# Reading a nanobody interface with HigB toxin

The target is the HigB toxin protein from Actinomycetes, possibly a single domain of it, and the binder is a nanobody.

Target sequence: MQIEYGDEDLRRLAEDRDITSLRWERAVIAAYRKKLQIVDGAMDMRDLRAMRSVGLERIDTGSAENCYSIRLNEGYRLAFALRLEDADLVVVVLELVDVSVKGGVR

Starting nanobody: QVQLQESGGGLVQPGGSLRLSCAASGFTFSLYAMRWYRQAPGEEREFVAFIGAIGGGTNYADSVKGRFTISRDNGKNTLYLQMNSLKPEDTAVYFCVASGSRPGGSWGQGTQVTVSS

In silico complex, binder last:
């Protein structure tokens, strides 16, 4: 699937492996890069759903966009929107969501 | 065409409050992280606050932490900055900016905030 970014920092981290950020721990950045390779290589959402380790979940953001999340590690998830543009599926990377403070939220 | 229009500035006494708004059009607002910057005369633009596209994460410059709150309403395509306990050093023109691949780099005209006795 094609990947676009709603956050410049997340775009830079994805496009240059030598870039670092103080917004997230190194382990979170490494997991983000790995999961993006999986999303990039997937043909559609069925490929992601078949991968249980990805932990694909639909999320309600209050917007009209079709939003989902996938697991990065125990503390973070990657939120994205799915759009159809000119017959191509496009993933728009939105946010890395901190779920660690909720203590095992389902 | 991407358009960002700031409003809500004005003259206020030290300790006062203002709420800034940023109206967005020409792009899908809910897909993009947003930032507030400010610029005082003769100074470079300074980061003030950040909010993620779905509103999950926020970050603030140390000089405004605890006094300013960034928020967004994706249904109204509007970004906000609530400014409390204002100080003379907060005097600046305030700008909103969209982050990400598509609405790149254009600045609005900004809104003037003046904190003076």
């Amino acid at each position: 699937m094609q990947i676009e970014y709603g956050d410049e920092d997340l775009r830079r981290l994805a496009e240059d492996r030598d870039i670092t950020s103080l917004r997230w721990e190194r382990a979170v950045i490494a997991a983000y890069r790995k999961k993006l390779q999986i999303v990039d290589g997937a043909m559609d959402m069925r490929d992601l759903r078949a991968m249980r380790s990805v932990g694909l979940e639909r999320i309600d953001t209050g917007s009209a966009e079709n939003c989902y999340s996938i697991r990065l590690n125990e503390g973070y998830r990657l939120a994205f929107a799915l759009r159809l543009e000119d017959a191509d599926l496009v993933v728009v990377v939105l946010e890395l969501v901190d779920v660690s403070v909720k203590g095992g939220v389902r | 065409q991407v358009q960002l229009q700031e409003s809500g500035g004005g003259l206020v006494q030290p300790g006062g409050s203002l709420r800034l708004s940023c109206a967005a059009s020409g792009f899908t607002f809910s897909l993009y992280a947003m930032r507030w910057y400010r610029q005082a005369p003769g100074e470079e633009r300074e980061f003030v606050a950040f909010i993620g596209a779905i509103g999950g994460g926020t970050n603030y410059a140390d000089s405004v932490k605890g006094r300013f709150t960034i928020s967004r309403d994706n249904g109204k395509n509007t970004l906000y900055l609530q400014m409390n306990s204002l100080k003379p050093e907060d005097t600046a023109v305030y700008f909103c900016v969209a982050s990400g691949s598509r609405p790149g780099g254009s600045w609005g005209q900004g809104t003037q905030v003046t904190v003076s006795s």

The site spans an acidic stretch from target E4 to D9 and a strand surface bearing target V92, L94, E95 and V97, with target E65 and R23 nearby. Numbering runs sequentially along each chain, rather than following an antibody scheme.

All structures and binding changes here are computed predictions for each variant, not measurements. Each candidate is compared with the parent sequence, the best design so far, and its substitutions carry forward only if it replaces that parent.

## Candidate 1

What does A33L do in CDR1?

Predicted affinity is lower. Like alanine, leucine makes a backbone hydrogen bond with target G6 and rests against target D7. Elsewhere, binder T28 reaches target E65, but binder S101 loses its side-chain hydrogen bond to target Y5, and binder R102 its salt bridge to target E4. The cost may lie in these CDR3 shifts.

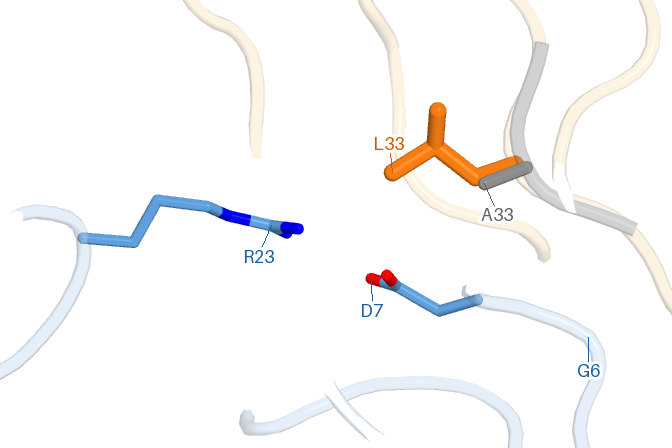
A33L near target G6, D7 and R23, with the old side chain gray, the new one orange and target residues blue. Here and below, any dashes link polar atoms that lie close in one sampled model; some don't hold up in repeat predictions, and the text doesn't count them.

## Candidate 2

How do R35K, A53V and G100Y, one in each CDR, fare together?

They underperform badly in silico, and the model cannot place the nanobody reliably. In the parent, binder R35 pairs with target D9, binder A53 meets target L94, and binder G100 skims target Y5 through E8. A shorter cation or added bulk could each disrupt this fit, but their effects cannot be separated.

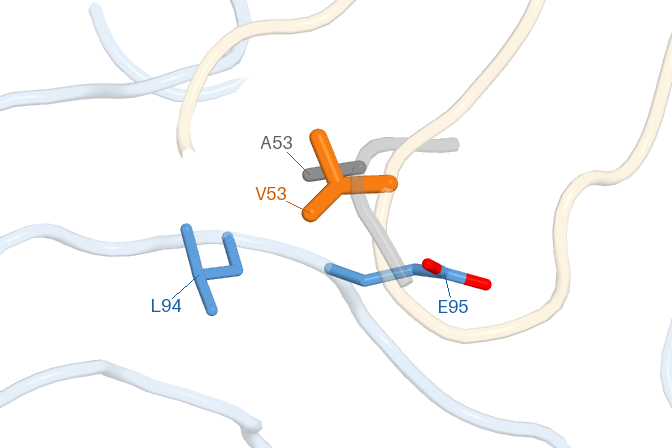
A53V beside target L94 and E95.

## Candidate 3

What follows from S99D in CDR3?

The modelled interaction gets stronger, and this becomes the parent sequence. Serine only grazes the target, whereas aspartate lies against target E8 and hydrogen-bonds to its backbone. A carboxylate is a good acceptor for a backbone NH, which plausibly outweighs both the nearby negative charge of target D7 and the loss of binder S101's side-chain bond to target Y5.

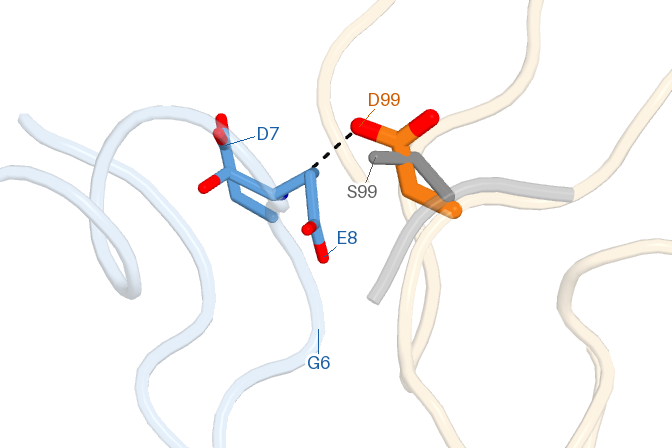
S99D alongside target G6, D7 and E8.

## Candidate 4

What happens with S30R and R35H in CDR1, plus R102N in CDR3?

Predicted affinity is much lower. Binder R30 forms a salt bridge with target E65, which serine hardly reached. However, binder H35 and N102 find no lasting partners, giving up the arginines' bridges to target D9, E4 and E85. The exchange appears unfavorable, though no single substitution can be blamed.

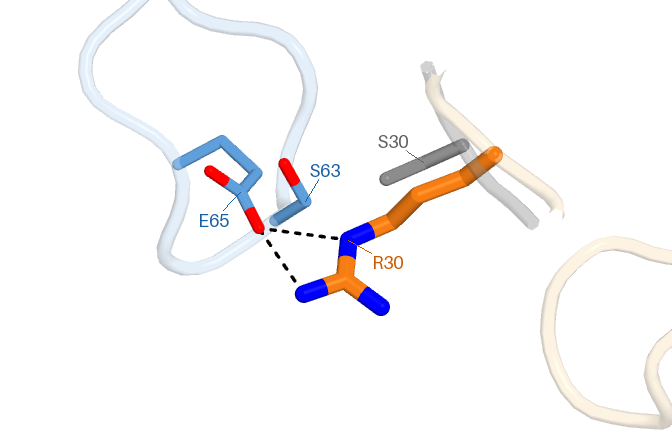
S30R near target S63 and E65.

## Candidate 5

How does CDR2 respond to G57R?

The candidate is expected to be a far weaker binder. The backbones of binder positions 56 and 57 both lose their hydrogen bonds to target E95, and the new arginine sits close to target R23. Charge repulsion and a disturbed loop are likely causes.

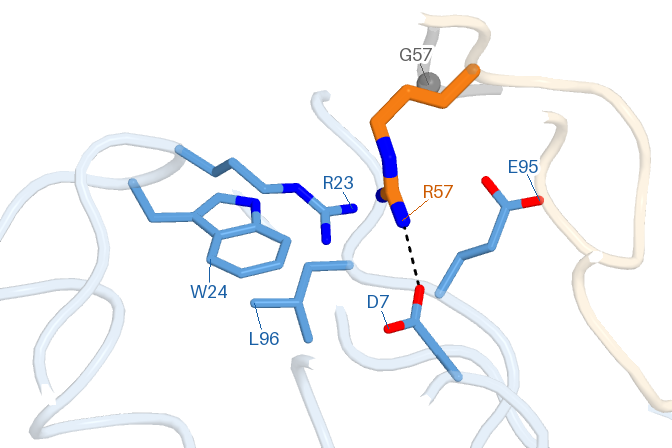
G57R with target D7, R23, W24, E95 and L96.

## Candidate 6

What comes of combining A33S, G55L and R102P across the CDRs?

The modelled interaction gets much weaker. Binder S33 adds a hydrogen bond to target D7, and binder L55 keeps its backbone bond to target E95 while touching that residue and target V105. Against this, binder P102 has no salt bridges, binder A53 leaves target L94, and binder G57 releases target E95. New contacts seem unable to offset the wider rearrangement.

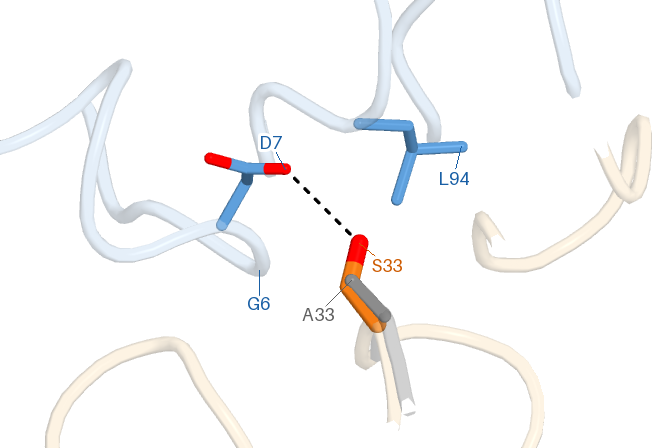
A33S beside target G6, D7 and L94.

## Candidate 7

What is the effect of G56P in CDR2?

It is expected to reduce affinity. Glycine hydrogen-bonds to target E95 through its backbone, while proline, which has no amide hydrogen to donate, only brushes it. Binder A53 also loses its contacts with target L94 and E95, suggesting that the rigid ring disturbs neighboring residues.

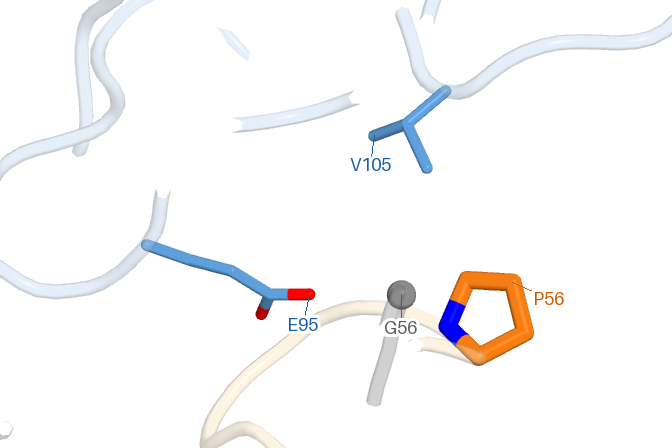
G56P near target E95 and V105.

## Candidate 8

How does L31Y in CDR1 fare alongside F50E and I54N in CDR2?

The combination underperforms heavily in silico, with no dependable binding arrangement. In the parent, binder L31 lies against target E65, R83, V92 and L94, binder F50 against target R23, and binder I54 against target T61 and E95. Making all these side chains more polar may undermine that packing, although their individual roles remain unresolved.

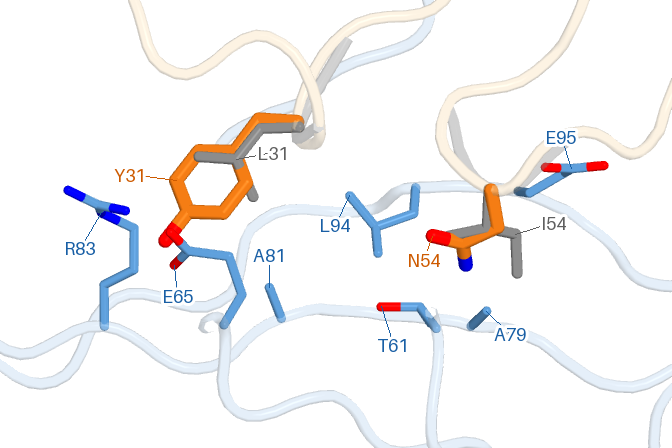
L31Y and I54N laid onto the earlier design's pose, with target T61, E65, A79, A81, R83, L94 and E95.

## Candidate 9

What do T28I in CDR1 and I54L and G56Y in CDR2 do together?

They outperform the parent sequence in silico, and all carry forward. Binder I28 keeps threonine's contact with target E65. Binder L54 trades packing against target T61 and E95 for target L94, while binder Y56 lays its ring against target E95 and V97. Both retain their backbone bonds to target E95. Better coverage of the nonpolar strand surface is a reasonable explanation, but the credit belongs to the group.

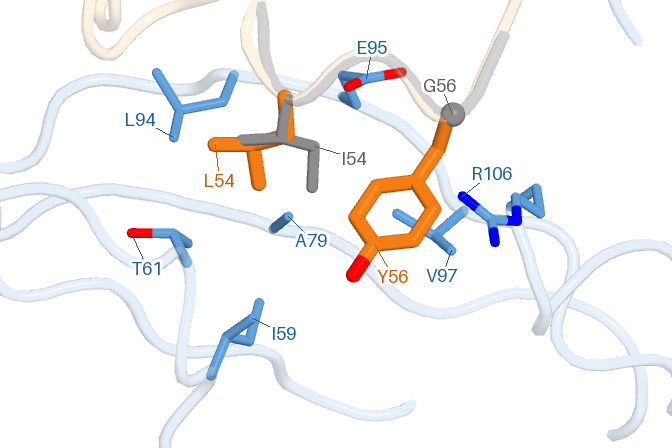
I54L and G56Y among target I59, T61, A79, L94, E95, V97 and R106.

## Candidate 10

Where does G57N take CDR2?

Predicted affinity is essentially unchanged, so glycine stays. Asparagine preserves the backbone bond to target E95 and adds hydrogen bonds to that residue and the backbone of target L96, while binder A33 loses touch with target D7. Exposed hydrogen bonds may gain little because they replace bonds to water. Unlike arginine, this neutral residue appears to be tolerated.

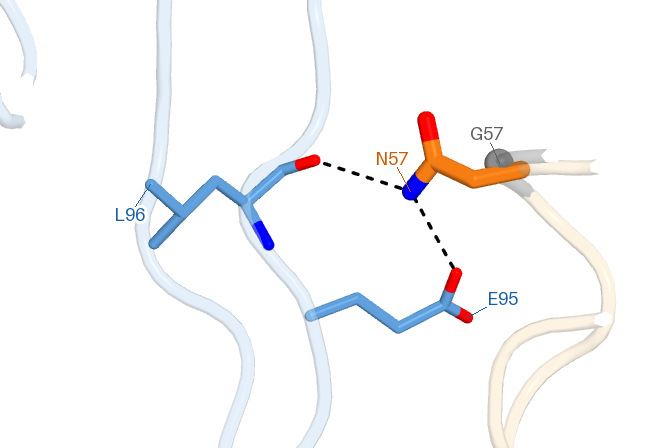
G57N next to target E95 and L96.

## Candidate 11

What does L54K do in CDR2?

It is expected to reduce affinity sharply. Lysine keeps leucine's contact with target L94 and backbone bond to target E95, and adds contact with target T61 and a salt bridge to target E65. These gains do not explain the result. Partly burying a charge may be costly, as may binder R102's new position against the like-charged target R83.

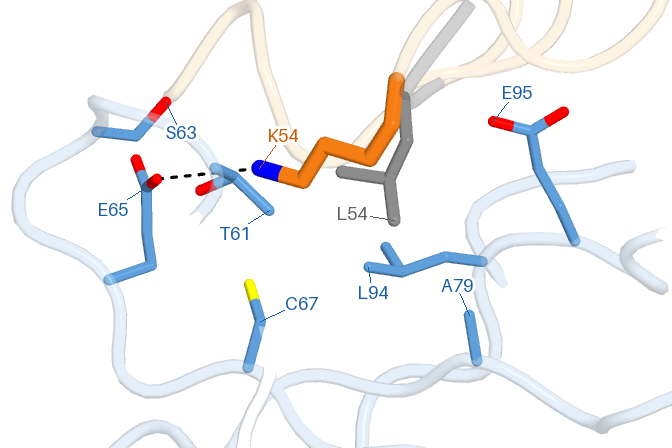
L54K amid target T61, S63, E65, C67, A79, L94 and E95.

## Candidate 12

How does Y32H affect binding through CDR1?

The modelled interaction holds about steady, and tyrosine remains. Tyrosine rests on target G6, which the smaller histidine scarcely reaches. Binder F50's contact with target D7 and binder R102's bridge to target E4 also disappear, suggesting that these contacts contribute little here.

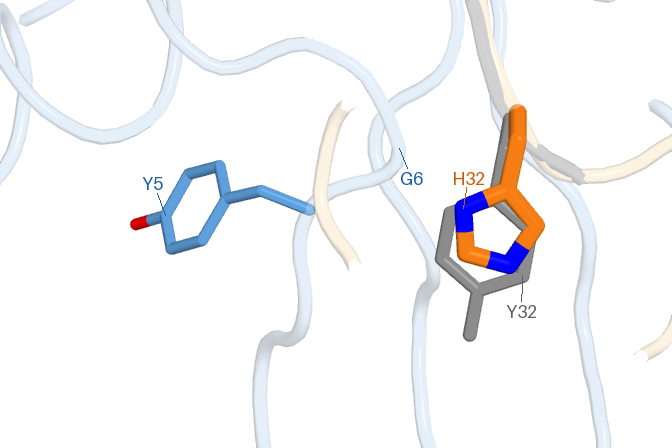
Y32H beside target Y5 and G6.

## Candidate 13

What happens with R102H in CDR3?

The candidate performs about the same in silico, leaving the parent sequence in place. Arginine forms a salt bridge with target E4, whereas histidine makes no persistent contact. The bridge therefore looks dispensable in this parent, which cautions against blaming the loss of R102 for candidates 4 and 6.

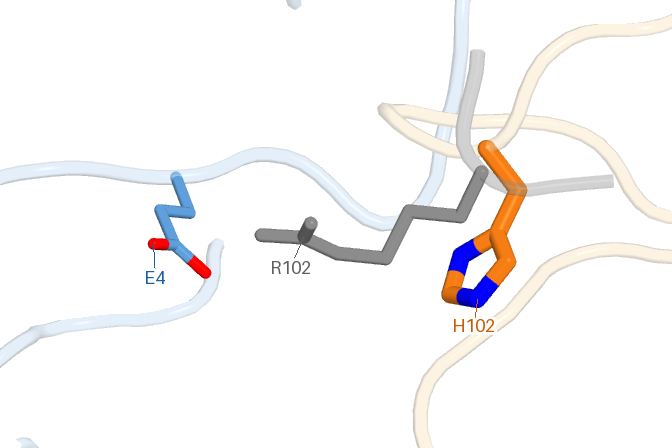
R102H near target E4.

## Candidate 14

What results from A53I and Y56S in CDR2, with D99N in CDR3?

Predicted affinity is far lower, and the complex is too uncertain for its contacts to be read. The substitutions add bulk beside target L94, remove the ring covering target E95 and V97, and neutralize the group bonded to target E8's backbone. Any of these could contribute.

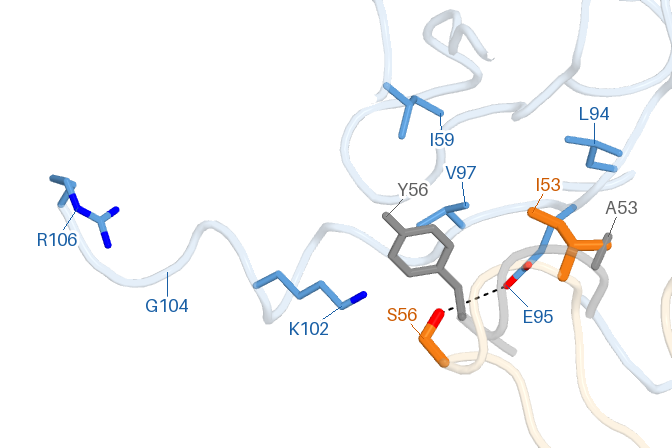
Y56S and A53I with target I59, L94, E95, V97, K102, G104 and R106.

## Candidate 15

How does CDR1 respond to A33V?

The modelled interaction gets much weaker. Valine retains alanine's backbone bond with target G6 and contact with target D7. Binder F50 leaves target D7 and binder R102 leaves target E4, but the same losses accompany Y32H without penalty. The contacts thus offer no explanation, though valine's branch close to the backbone may fit awkwardly.

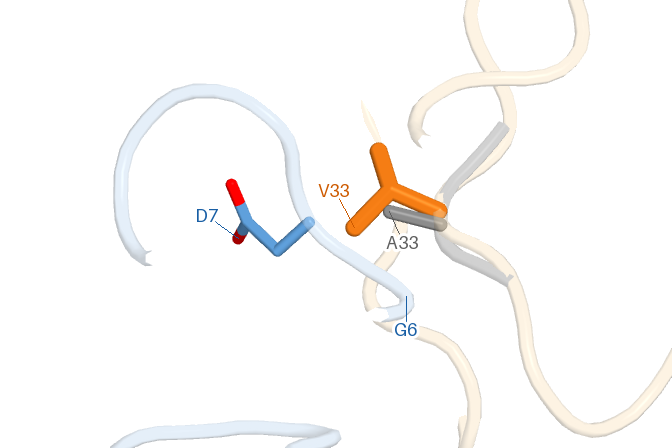
A33V next to target G6 and D7.

## Candidate 16

How does A33L in CDR1 combine with A53L and Y56H in CDR2?

This is expected to be a much weaker binder, and no trustworthy placement emerges. Both alanines grow, one beside target G6 and D7 and the other beside target L94, while the ring over target E95 and V97 becomes smaller and more polar. As in candidates 2 and 14, enlarging binder position 53 accompanies an uncertain complex, but it is never tested alone.

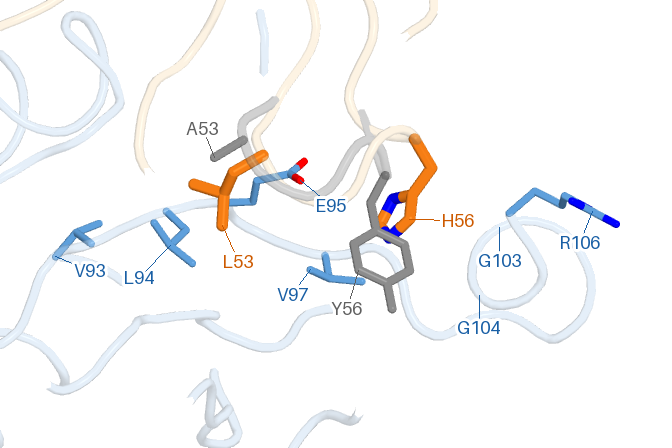
Y56H and A53L laid onto the earlier design's pose, with target V93, L94, E95, V97, G103, G104 and R106.

## Candidate 17

What does A33L alone do in CDR1 of the current parent sequence?

It is expected to enhance affinity and carries forward. Leucine keeps the backbone bond with target G6 and contact with target D7, while binder F50 loses its contact with D7. The contacts do not explain the gain. The same substitution underperforms in candidate 1, so its value appears to depend on the changes adopted since.

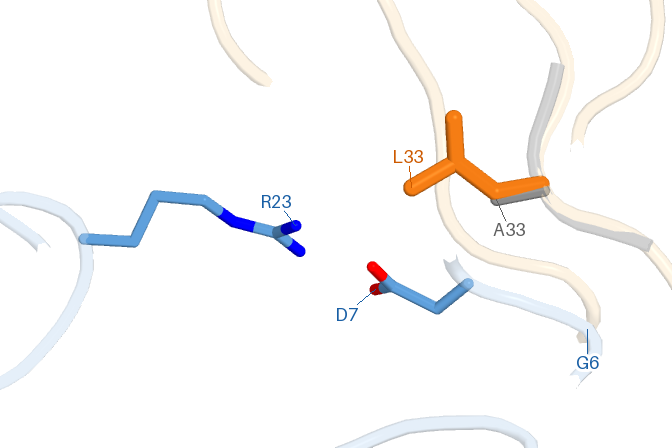
A33L near target G6, D7 and R23.

## The resulting design

Candidate 17 is the best overall, carrying T28I, A33L, I54L, G56Y and S99D. Its predicted affinity is far higher than the starting nanobody's, and its interface is modelled with confidence.

Final sequence: QVQLQESGGGLVQPGGSLRLSCAASGFIFSLYLMRWYRQAPGEEREFVAFIGALGYGTNYADSVKGRFTISRDNGKNTLYLQMNSLKPEDTAVYFCVADGSRPGGSWGQGTQVTVSS

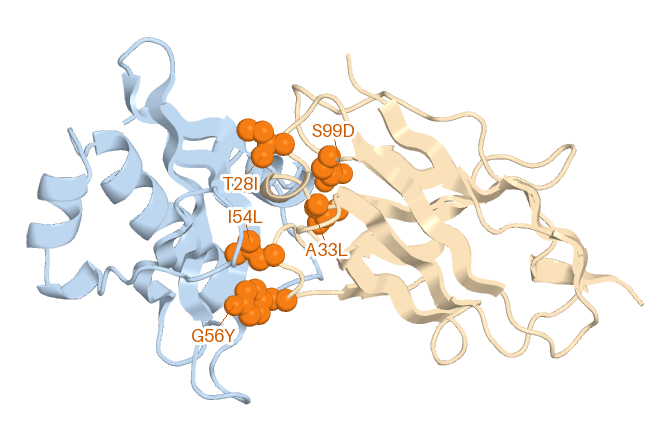
The final complex, with the target pale blue, the binder pale orange and side chains that differ from the start as orange spheres.

## What this target wants

The predictions favor backbone hydrogen bonds supported by nonpolar packing. Binder positions 54 to 57 hold target E95 through their backbones, and position 33 pairs with target G6. Around these, L31, A53 and L54 cover target L94, while Y56 reaches target V97 and V105. Aspartate at binder position 99 suits target E8's backbone, and leucine suits position 33 once the other adopted substitutions are present.

Binder R35, paired with target D9, and F50, against target R23, seem worth keeping, as does a small residue at 53, although these change only in combinations. Binder position 32 tolerates histidine, as does 102, and 57 tolerates asparagine.

The predictions disfavor lysine at binder position 54, arginine at 57, proline at 56 and valine at 33. Even on this acidic site, they favor preserving backbone bonds and nonpolar fit over simply adding positive charge.